Swapping Side Chains on a Nanobody Against a PD-(D/E)XK Nuclease Family Protein

The target is a PD-(D/E)XK nuclease family protein from Halorussus sp. DT72, shown here as what may be one domain of it: MVESYDPNTVHEEVSVVARFDAGRVVGEIDLLLVTDERFVVLDYKTDETSTRSVDDLAEKHWPQLEVYAAALAQSDPNRTVETVLYFTAADTERRQEFDAFDLEDLQTDLETRLSQLRSASESEPLARR

The binder is a nanobody, numbered, like the target, sequentially along the chain shown. Its starting sequence: DVQLVESGGGLVQPGGSLRLSCAYSGSLILFYSFDWYRQAPGKERELVAGIVSRRPNVADSTNYADSVKGRFTISRDSAKNTVYLQMNSLKPEDTAVYYCNADGLVDLEFGDYWGQGTQVTVSS

Predicted structure:
Amino acid sequence: MVESYDPNTVHEEVSVVARFDAGRVVGEIDLLLVTDERFVVLDYKTDETSTRSVDDLAEKHWPQLEVYAAALAQSDPNRTVETVLYFTAADTERRQEFDAFDLEDLQTDLETRLSQLRSASESEPLARR
Amino acid sequence: DVQLVESGGGLVQPGGSLRLSCAYSGSLILFYSFDWYRQAPGKERELVAGIVSRRPNVADSTNYADSVKGRFTISRDSAKNTVYLQMNSLKPEDTAVYYCNADGLVDLEFGDYWGQGTQVTVSS
Repeated sequence: MVESYDPNTVHEEVSVVARFDAGRVVGEIDLLLVTDERFVVLDYKTDETSTRSVDDLAEKHWPQLEVYAAALAQSDPNRTVETVLYFTAADTERRQEFDAFDLEDLQTDLETRLSQLRSASESEPLARR
Repeated sequence: DVQLVESGGGLVQPGGSLRLSCAYSGSLILFYSFDWYRQAPGKERELVAGIVSRRPNVADSTNYADSVKGRFTISRDSAKNTVYLQMNSLKPEDTAVYYCNADGLVDLEFGDYWGQGTQVTVSS
């Protein structure tokens, strides 16, 4: 899999930060491949697939990788991002690709959701804490 | 900090119904997915139902274990910070401790969180 991308560099356990007006989201990428044209984010999952399908599991895990894609786009807007979930139990993967437009939409969605959470938290009555 | 609290368990006769609740509280919480698991004495914990909320304008995705399809329904009320498991047509084999598990951002960090569990007993 890794060699099929012909990466310039390969990085393991990469710390990333996605910055928003509402705050910073910190994470760690299992494996990051860097090519001339894109970032490839690989995340390995050991989930059992006997009771829940790979497609259902991918839906559960995509939000984390999407934050990672936003973080990478903030660091280098000239590269596209591909996110890959590799399910070790099923020996299979699922992929998403993000072009510049996709990454801008993702950034905007995350900014909006985090800002709404910040506003709701600030209106919570103090006496109930 | 974050707390997940299950409630709604109890003793019920076969064929009865219960609704479990998983309420969460804390600041800066964005949960993307919730699962209900159950564990009977001496058995491994097993998935019962899951719900995923990827984006605000996309319908939630749900999934169920084969043993509960058509009898159990998972749902989410974001206004109340609560996830529900409606359990109908209960059978003795549904007897277990039921656990809520949530994944998402807490204080802007990804993590997963577990409740303490609520007992469901289906017996005559």

Every structure and every verdict on binding below is computed; nothing here has been measured.

Q: Two positions in the binder's CDR2 change together, V52T and P56V. One swap trades a greasy side chain for a small polar one, the other a proline for a valine. How does the candidate compare with the starting design?

A: It is predicted to bind more tightly, so both swaps carry forward and this candidate becomes the incumbent. V52 rests on target E59 and K60; T52 keeps only E59. P56 touches target R113, while V56 touches T112 and R113 and adds a hydrogen bond from its backbone to D109. Nearby, binder S53 gains hydrogen bonds to R113. The fuller contact around position 56 may be the reason, but the swaps came together and neither can be credited alone.

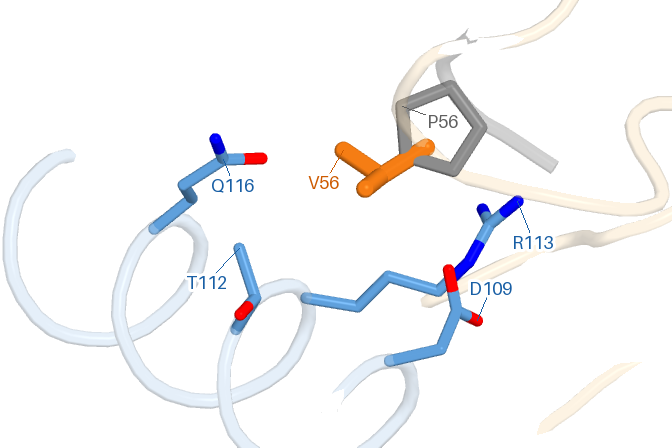
P56V in close-up, with the old side chain in gray, the new one in orange and target residues D109, T112, R113 and Q116 in blue. These views use one predicted model apiece and draw its polar contacts as dashes; some don't hold up in repeat predictions, and the text doesn't count them.

Q: What if L30I in CDR1 is paired with L108D in CDR3, putting a negative charge where a leucine was?

A: The calculation sees practically no difference, and the incumbent stays, with L30 and L108 in place. I30 keeps the old contact with target R113 and adds L114 and L117. L108 lies against G23, R24 and V25; D108 gives up G23 and V25 but forms a salt bridge with R24. The backbone pairing with target V26 survives. Gains and losses may simply cancel.

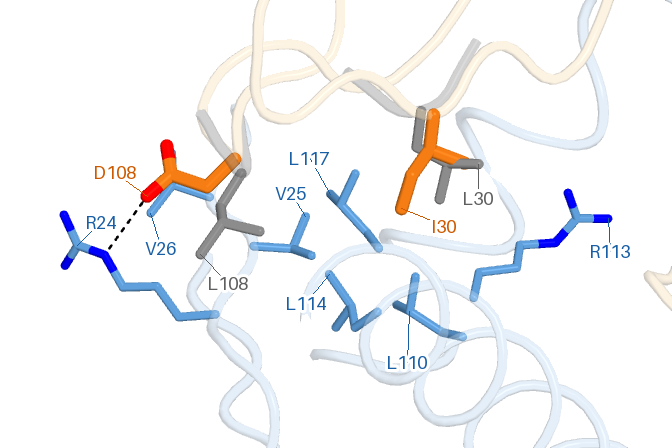
L108D and L30I in close-up, with target residues R24, V25, V26, L110, R113, L114 and L117.

Q: Next come L30A and S33F in CDR1 with G50D and S53A in CDR2. Does the incumbent gain from this mix of trimmed, enlarged and charged side chains?

A: This candidate is far less likely to bind, by the model. In the incumbent, L30 touches target R113, S33 lies near K60, G50 lies near R52, and S53 hydrogen-bonds to R113 through both backbone and side chain. The model finds no arrangement of the new complex it can trust, so the replacement contacts can't be read. Alanine is smaller than leucine and lacks serine's polar group, which may contribute, but four swaps are entangled.

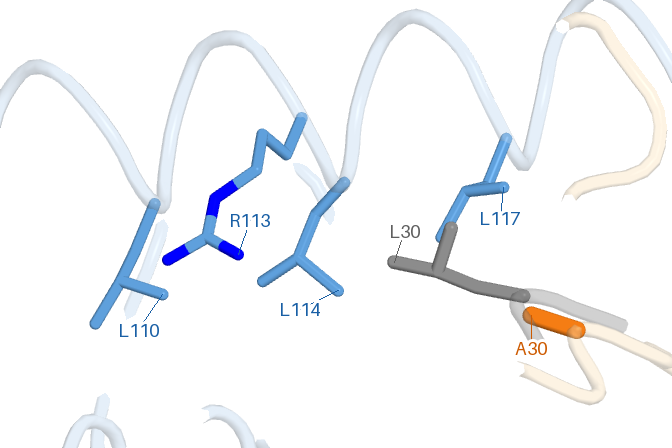
L30A in close-up, with target residues L110, R113, L114 and L117.

Q: L30I returns, now with S33K in CDR1, V56I in CDR2 and L108F in CDR3. What does the larger set do?

A: It is predicted to weaken binding, and the incumbent holds. I30 again reaches target R113, L114 and L117, and I56 keeps V56's contacts while adding D109. K33 forms a salt bridge with target D56 but sits close to the like-charged R52. F108 spreads over A22, G23, R24, V25 and L114, yet the backbone pairing with V26 is gone. Binder D35 also loses its salt bridge with K60 and ends up near D56. Crowding of like charges is a plausible cause, though not an isolated one.

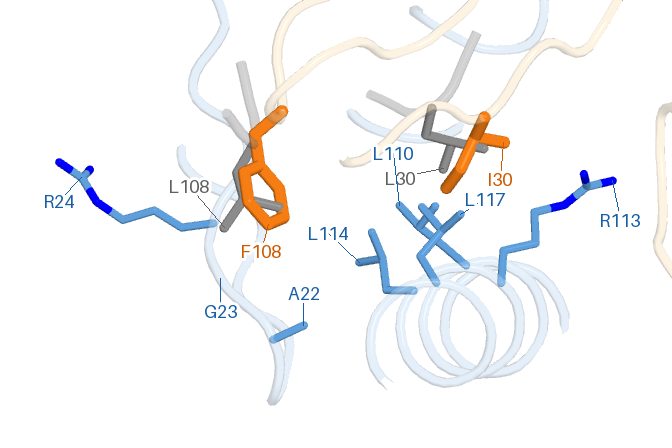
L108F and L30I in close-up, with target residues A22, G23, R24, L110, R113, L114 and L117.

Q: Can CDR1 take a positive charge, I29R, while CDR2 trades an arginine for a histidine, R54H?

A: The pair is strongly disfavored by the calculation. R29 gains a hydrogen bond to target S121, where I29 only grazed L117. R54 had salt bridges with E59 and E66, a hydrogen bond to Q96, and contact with E59, W62 and P63. H54 keeps P63 and a hydrogen bond to E66. Histidine is shorter and less reliably charged than arginine, which probably matters here, although I29R changed at the same time.

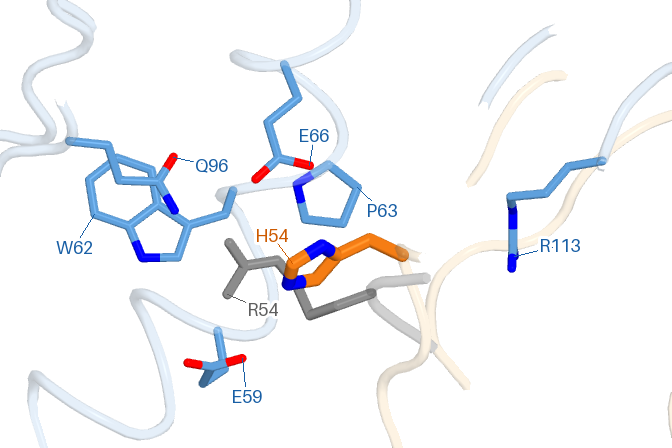
R54H in close-up, with target residues E59, W62, P63, E66, Q96 and R113.

Q: Four swaps now go in at once: L28D and L30I in CDR1, D103L and L108G in CDR3. Where does the incumbent stand after that?

A: It is replaced. The candidate is predicted to bind more tightly, and all four swaps carry forward. D28, like L28, only grazes target L117. I30 adds L114 and L117 to R113. L103 lies against K60, giving up D103's salt bridge with it. G108 drops the side-chain contacts with G23, R24 and V25 but keeps the backbone pairing with V26. Binder S33 and Y37 gain contacts with K60. The broader greasy contact at I30 may help, but no single swap earns the credit.

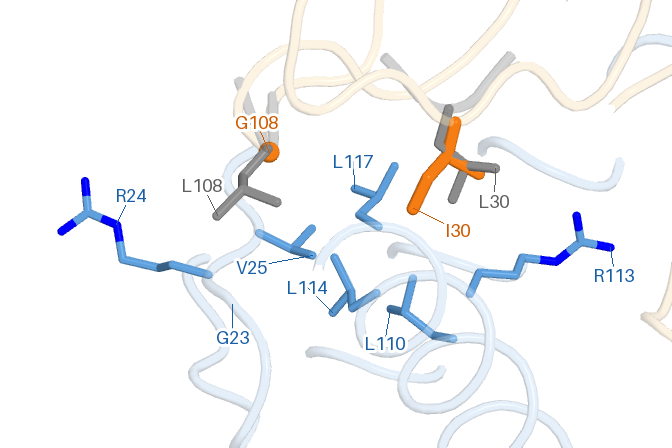
L108G and L30I in close-up, with target residues G23, R24, V25, L110, R113, L114 and L117.

Q: How does the new incumbent respond to Y32F and S33R in CDR1 together with R54M and R55Y in CDR2?

A: Binding is predicted to be far weaker. Y32 touches target P63, V67 and R113; S33 hydrogen-bonds to the backbone of K60; R54 pairs with E59 and E66; R55 pairs with E66 and touches D109. No reliable placement emerges for the variant, so its own contacts stay unknown. Removing both CDR2 arginines takes away positive charge facing acidic E59 and E66, a likely part of the problem.

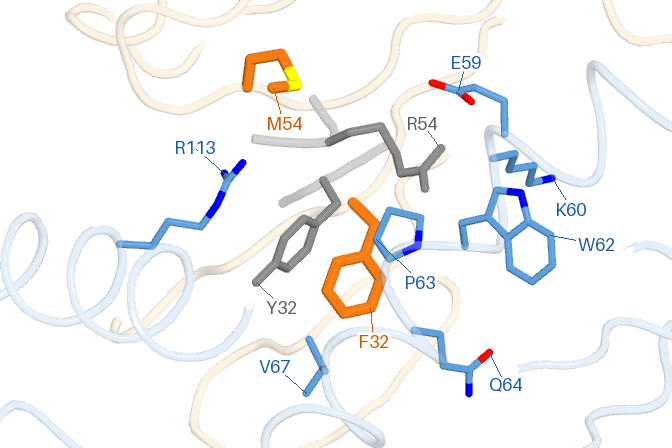
R54M and Y32F, with the variant laid onto the earlier design's pose, and target residues E59, K60, W62, P63, Q64, V67 and R113.

Q: I30V and S33R in CDR1 join S53D and V56Q in CDR2. Is a shorter greasy side chain plus three more polar ones any better?

A: No, the model makes this candidate much less likely to bind. V30 keeps target R113 and L117 but loses L114. R33 stays on K60 yet sits near R52, another positive charge. D53 gains a salt bridge with R113, while Q56 loses V56's contacts with T112 and R113 and its backbone bond to D109. Binder D35 and R55 each lose a salt bridge too. Repulsion between R33 and R52 may contribute, and D53's new salt bridge evidently does not make up the difference.

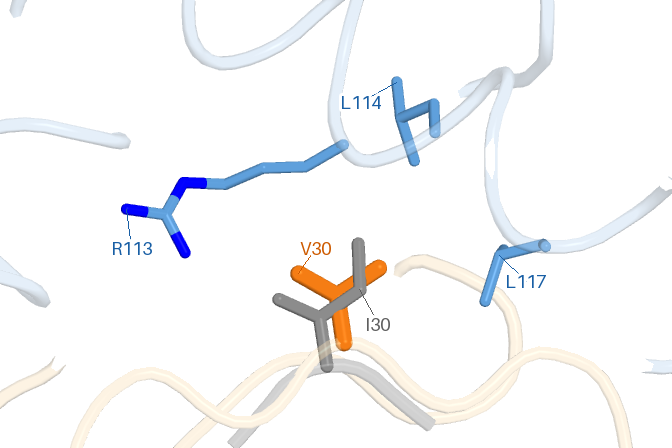
I30V in close-up, with target residues R113, L114 and L117.

Q: I29F in CDR1 and E109G in CDR3 touch positions at the fringe of the interface. Do they matter?

A: They do, according to the calculation, which disfavors the pair. Yet position 29 grazes target L117 before and after, and position 109 grazes V26 before and after. The contacts do not explain the result.

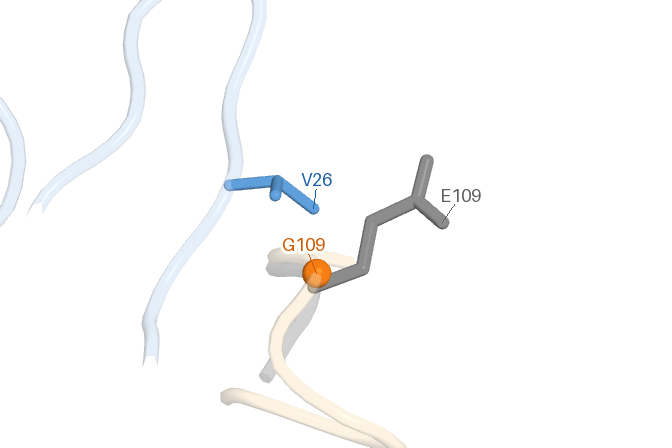
E109G in close-up, with target residue V26.

Q: What about R54N in CDR2 with G108I in CDR3, one side chain shortened and the other built up?

A: The candidate is predicted to bind much more weakly. N54 retains contact with target P63 and hydrogen-bonds to E59's backbone, but both salt bridges and the contact with W62 are gone. I108 adds contact with R24 and V26 and keeps the backbone pairing with V26. Binder S33 loses its hold on K60. Uncharged asparagine cannot replace arginine's ion pairs, a reasonable though unisolated explanation.

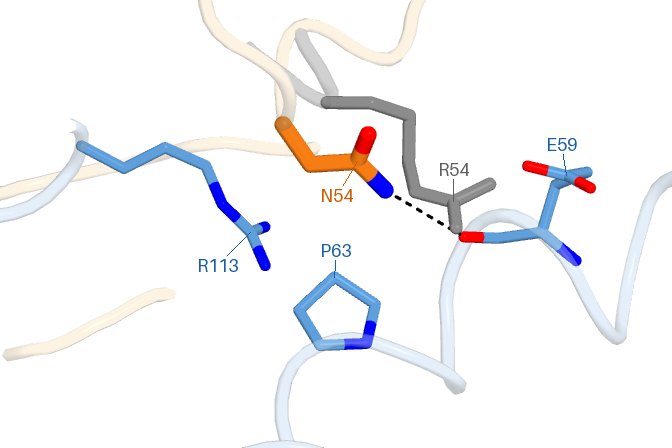
R54N, with the old binder laid onto the new pose, and target residues E59, P63 and R113.

Q: Suppose F31L in CDR1 is combined with R55G in CDR2, which strips away a charged side chain entirely. What follows?

A: The prediction barely moves, so the incumbent stays. F31 has no steady target contact, and L31 only brushes L117. R55 gives up its salt bridge with E66, leaving G55 with light touches on D109 and R113. Elsewhere, binder D28 picks up a salt bridge with target R118, which may offset some of the loss.

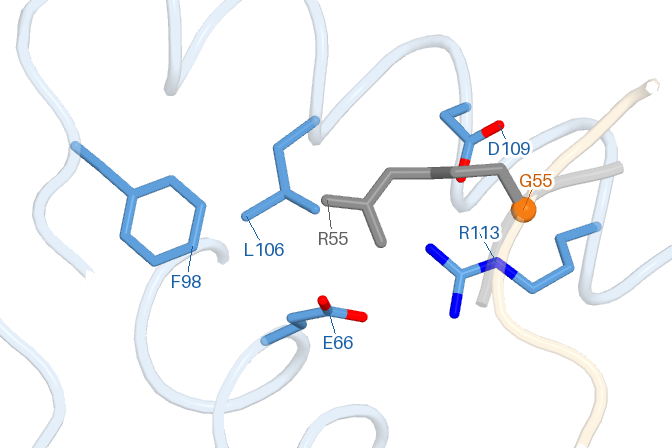
R55G in close-up, with target residues E66, F98, L106, D109 and R113.

Q: Y32R and S33L in CDR1, T52G in CDR2 and F110R in CDR3 replace two aromatic rings with positive charges, among other changes. Does the interface hold?

A: Not by the model, which heavily disfavors the candidate and offers no dependable pose. Before the swaps, Y32 touches target P63, V67 and R113, S33 holds K60, T52 touches E59 and P63, and F110 lies on P63 and Q64. Swapping rings for charge beside P63 is a plausible fault, but the four changes cannot be separated.

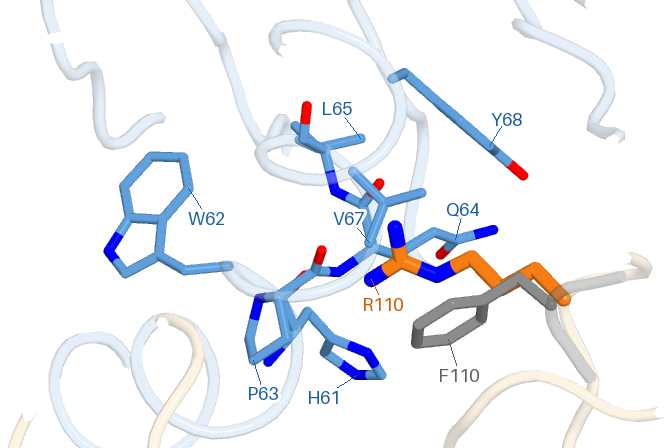
F110R, with the variant laid onto the earlier design's pose, and target residues H61, W62, P63, Q64, L65, V67 and Y68.

Q: I29R in CDR1 is tried with S53T, R54Y and R55G in CDR2. Can a tyrosine stand in for R54 here?

A: This combination is predicted to weaken binding severely, and the binder shifts on the target. Y54 only grazes E59, R113 and L117, with none of R54's salt bridges. T53 loses both hydrogen bonds to R113, G55 loses the salt bridge with E66, and R29 merely brushes S121. Tyrosine lacks the charge to answer E59 and E66, which likely contributes.

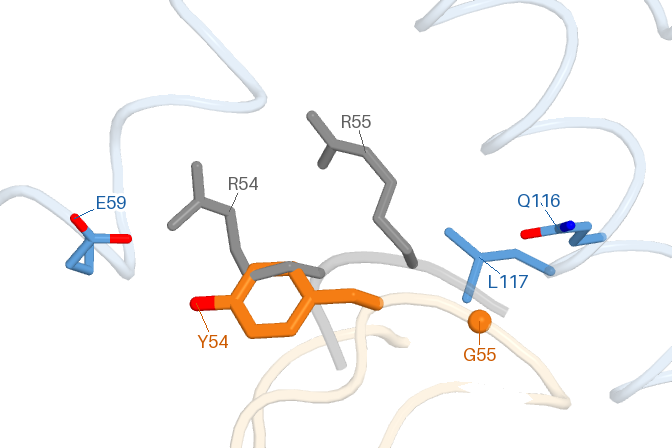
R54Y and R55G, with the old binder laid onto the new pose, and target residues E59, Q116 and L117.

Q: Y32G and D35G empty two CDR1 positions while T52I and G108R enlarge one each in CDR2 and CDR3. How does that trade fare?

A: Very poorly: the candidate is far less likely to bind, by the model, and its pose shifts. G32 barely meets target P63 and R113, and G35 makes no steady contact where D35 had salt bridges with R52 and K60. I52 touches E59 and K60, and R108 keeps only the backbone pairing with V26. Glycine offers neither a ring nor a charge, so the two emptied positions are reasonable suspects.

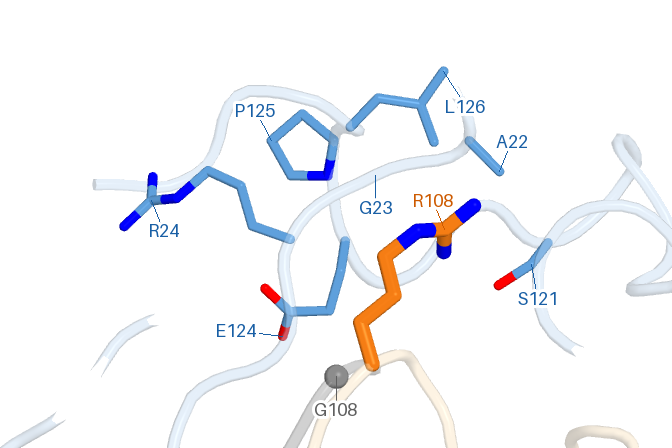
G108R in close-up, with target residues A22, G23, R24, S121, E124, P125 and L126.

Q: S33Q in CDR1 and F110N in CDR3 both install amides. Are they adequate replacements?

A: The calculation disfavors them, and the binder moves. Q33 finds no steady contact in place of S33's hold on K60. N110 only skims K60 and H61, whereas F110 lies on P63 and Q64. Losing the large aromatic surface may be part of the cause.

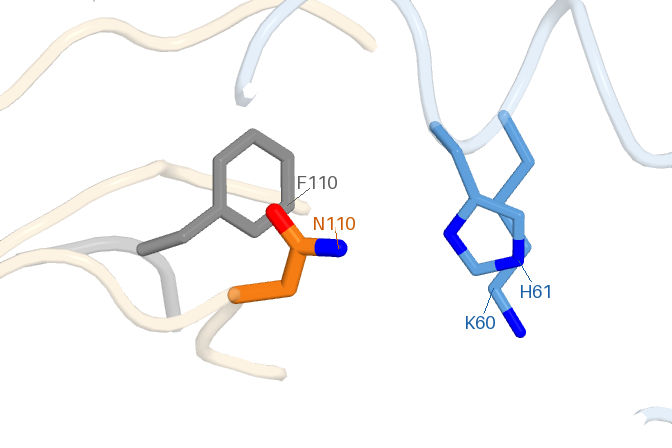
F110N, with the old binder laid onto the new pose, and target residues K60 and H61.

Q: Y32E in CDR1 and N101D in CDR3 add two negative charges near positively charged target residues. Do new salt bridges help?

A: They form, but the candidate is still predicted to bind far more weakly. E32 pairs with R113 and keeps P63 but loses V67; D101 pairs with K60. Meanwhile, binder S33 and Y37 lose contacts with K60, and T52 loses E59. The missing aromatic ring may outweigh the added charge.

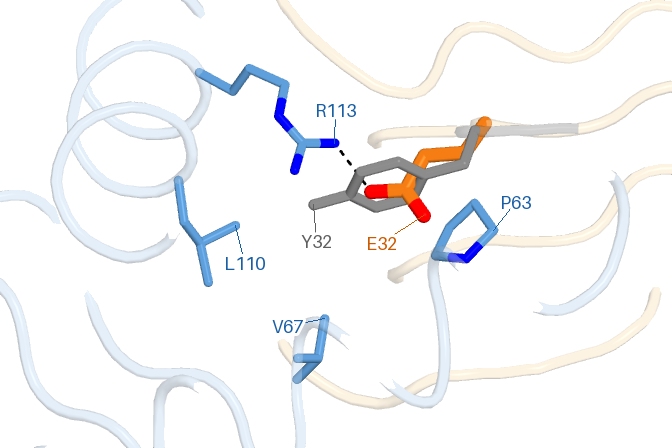
Y32E in close-up, with target residues P63, V67, L110 and R113.

The last incumbent is therefore the overall best: the start plus V52T, P56V, L28D, L30I, D103L and L108G. It is predicted to bind far more tightly than the starting design: DVQLVESGGGLVQPGGSLRLSCAYSGSDIIFYSFDWYRQAPGKERELVAGITSRRVNVADSTNYADSVKGRFTISRDSAKNTVYLQMNSLKPEDTAVYYCNALGLVDGEFGDYWGQGTQVTVSS

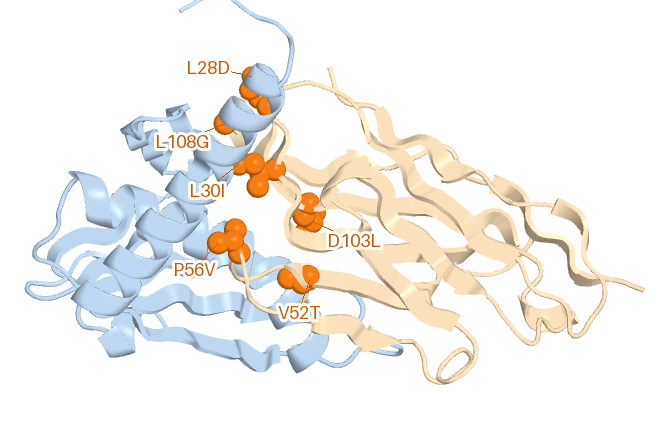
The whole final complex, with the target in pale blue, the binder in pale orange and the side chains that differ from the start as orange spheres.

What does this target want from a binder? The predictions favor a long, positively charged side chain at R54, facing E59 and E66; histidine, methionine, asparagine and tyrosine all came with large predicted losses, always beside other swaps. R55 may be more forgiving: glycine there changed little when paired with F31L, though it also appeared in a set that lost badly. The predictions also favor aromatic rings at Y32 and F110 around P63, and a small serine at S33 beside K60, where every larger replacement tried came in a losing set. D35 supplies negative charge to R52 and K60, and S53 suits R113; their replacements fared badly too, but never alone.

Position 30 seems to want a branched greasy side chain reaching R113, L114 and L117, although isoleucine appeared in better, level and worse candidates. Valine at 56 and threonine at 52 belong to a favored pair. At 108, glycine suffices alongside the backbone pairing with V26, and bulk there brought no predicted gain. Avoid placing positive charge near R52, stripping the rings near P63, or counting on a new salt bridge to repay lost contacts. Because the swaps always arrived in groups, these are leanings of the model, not proven rules.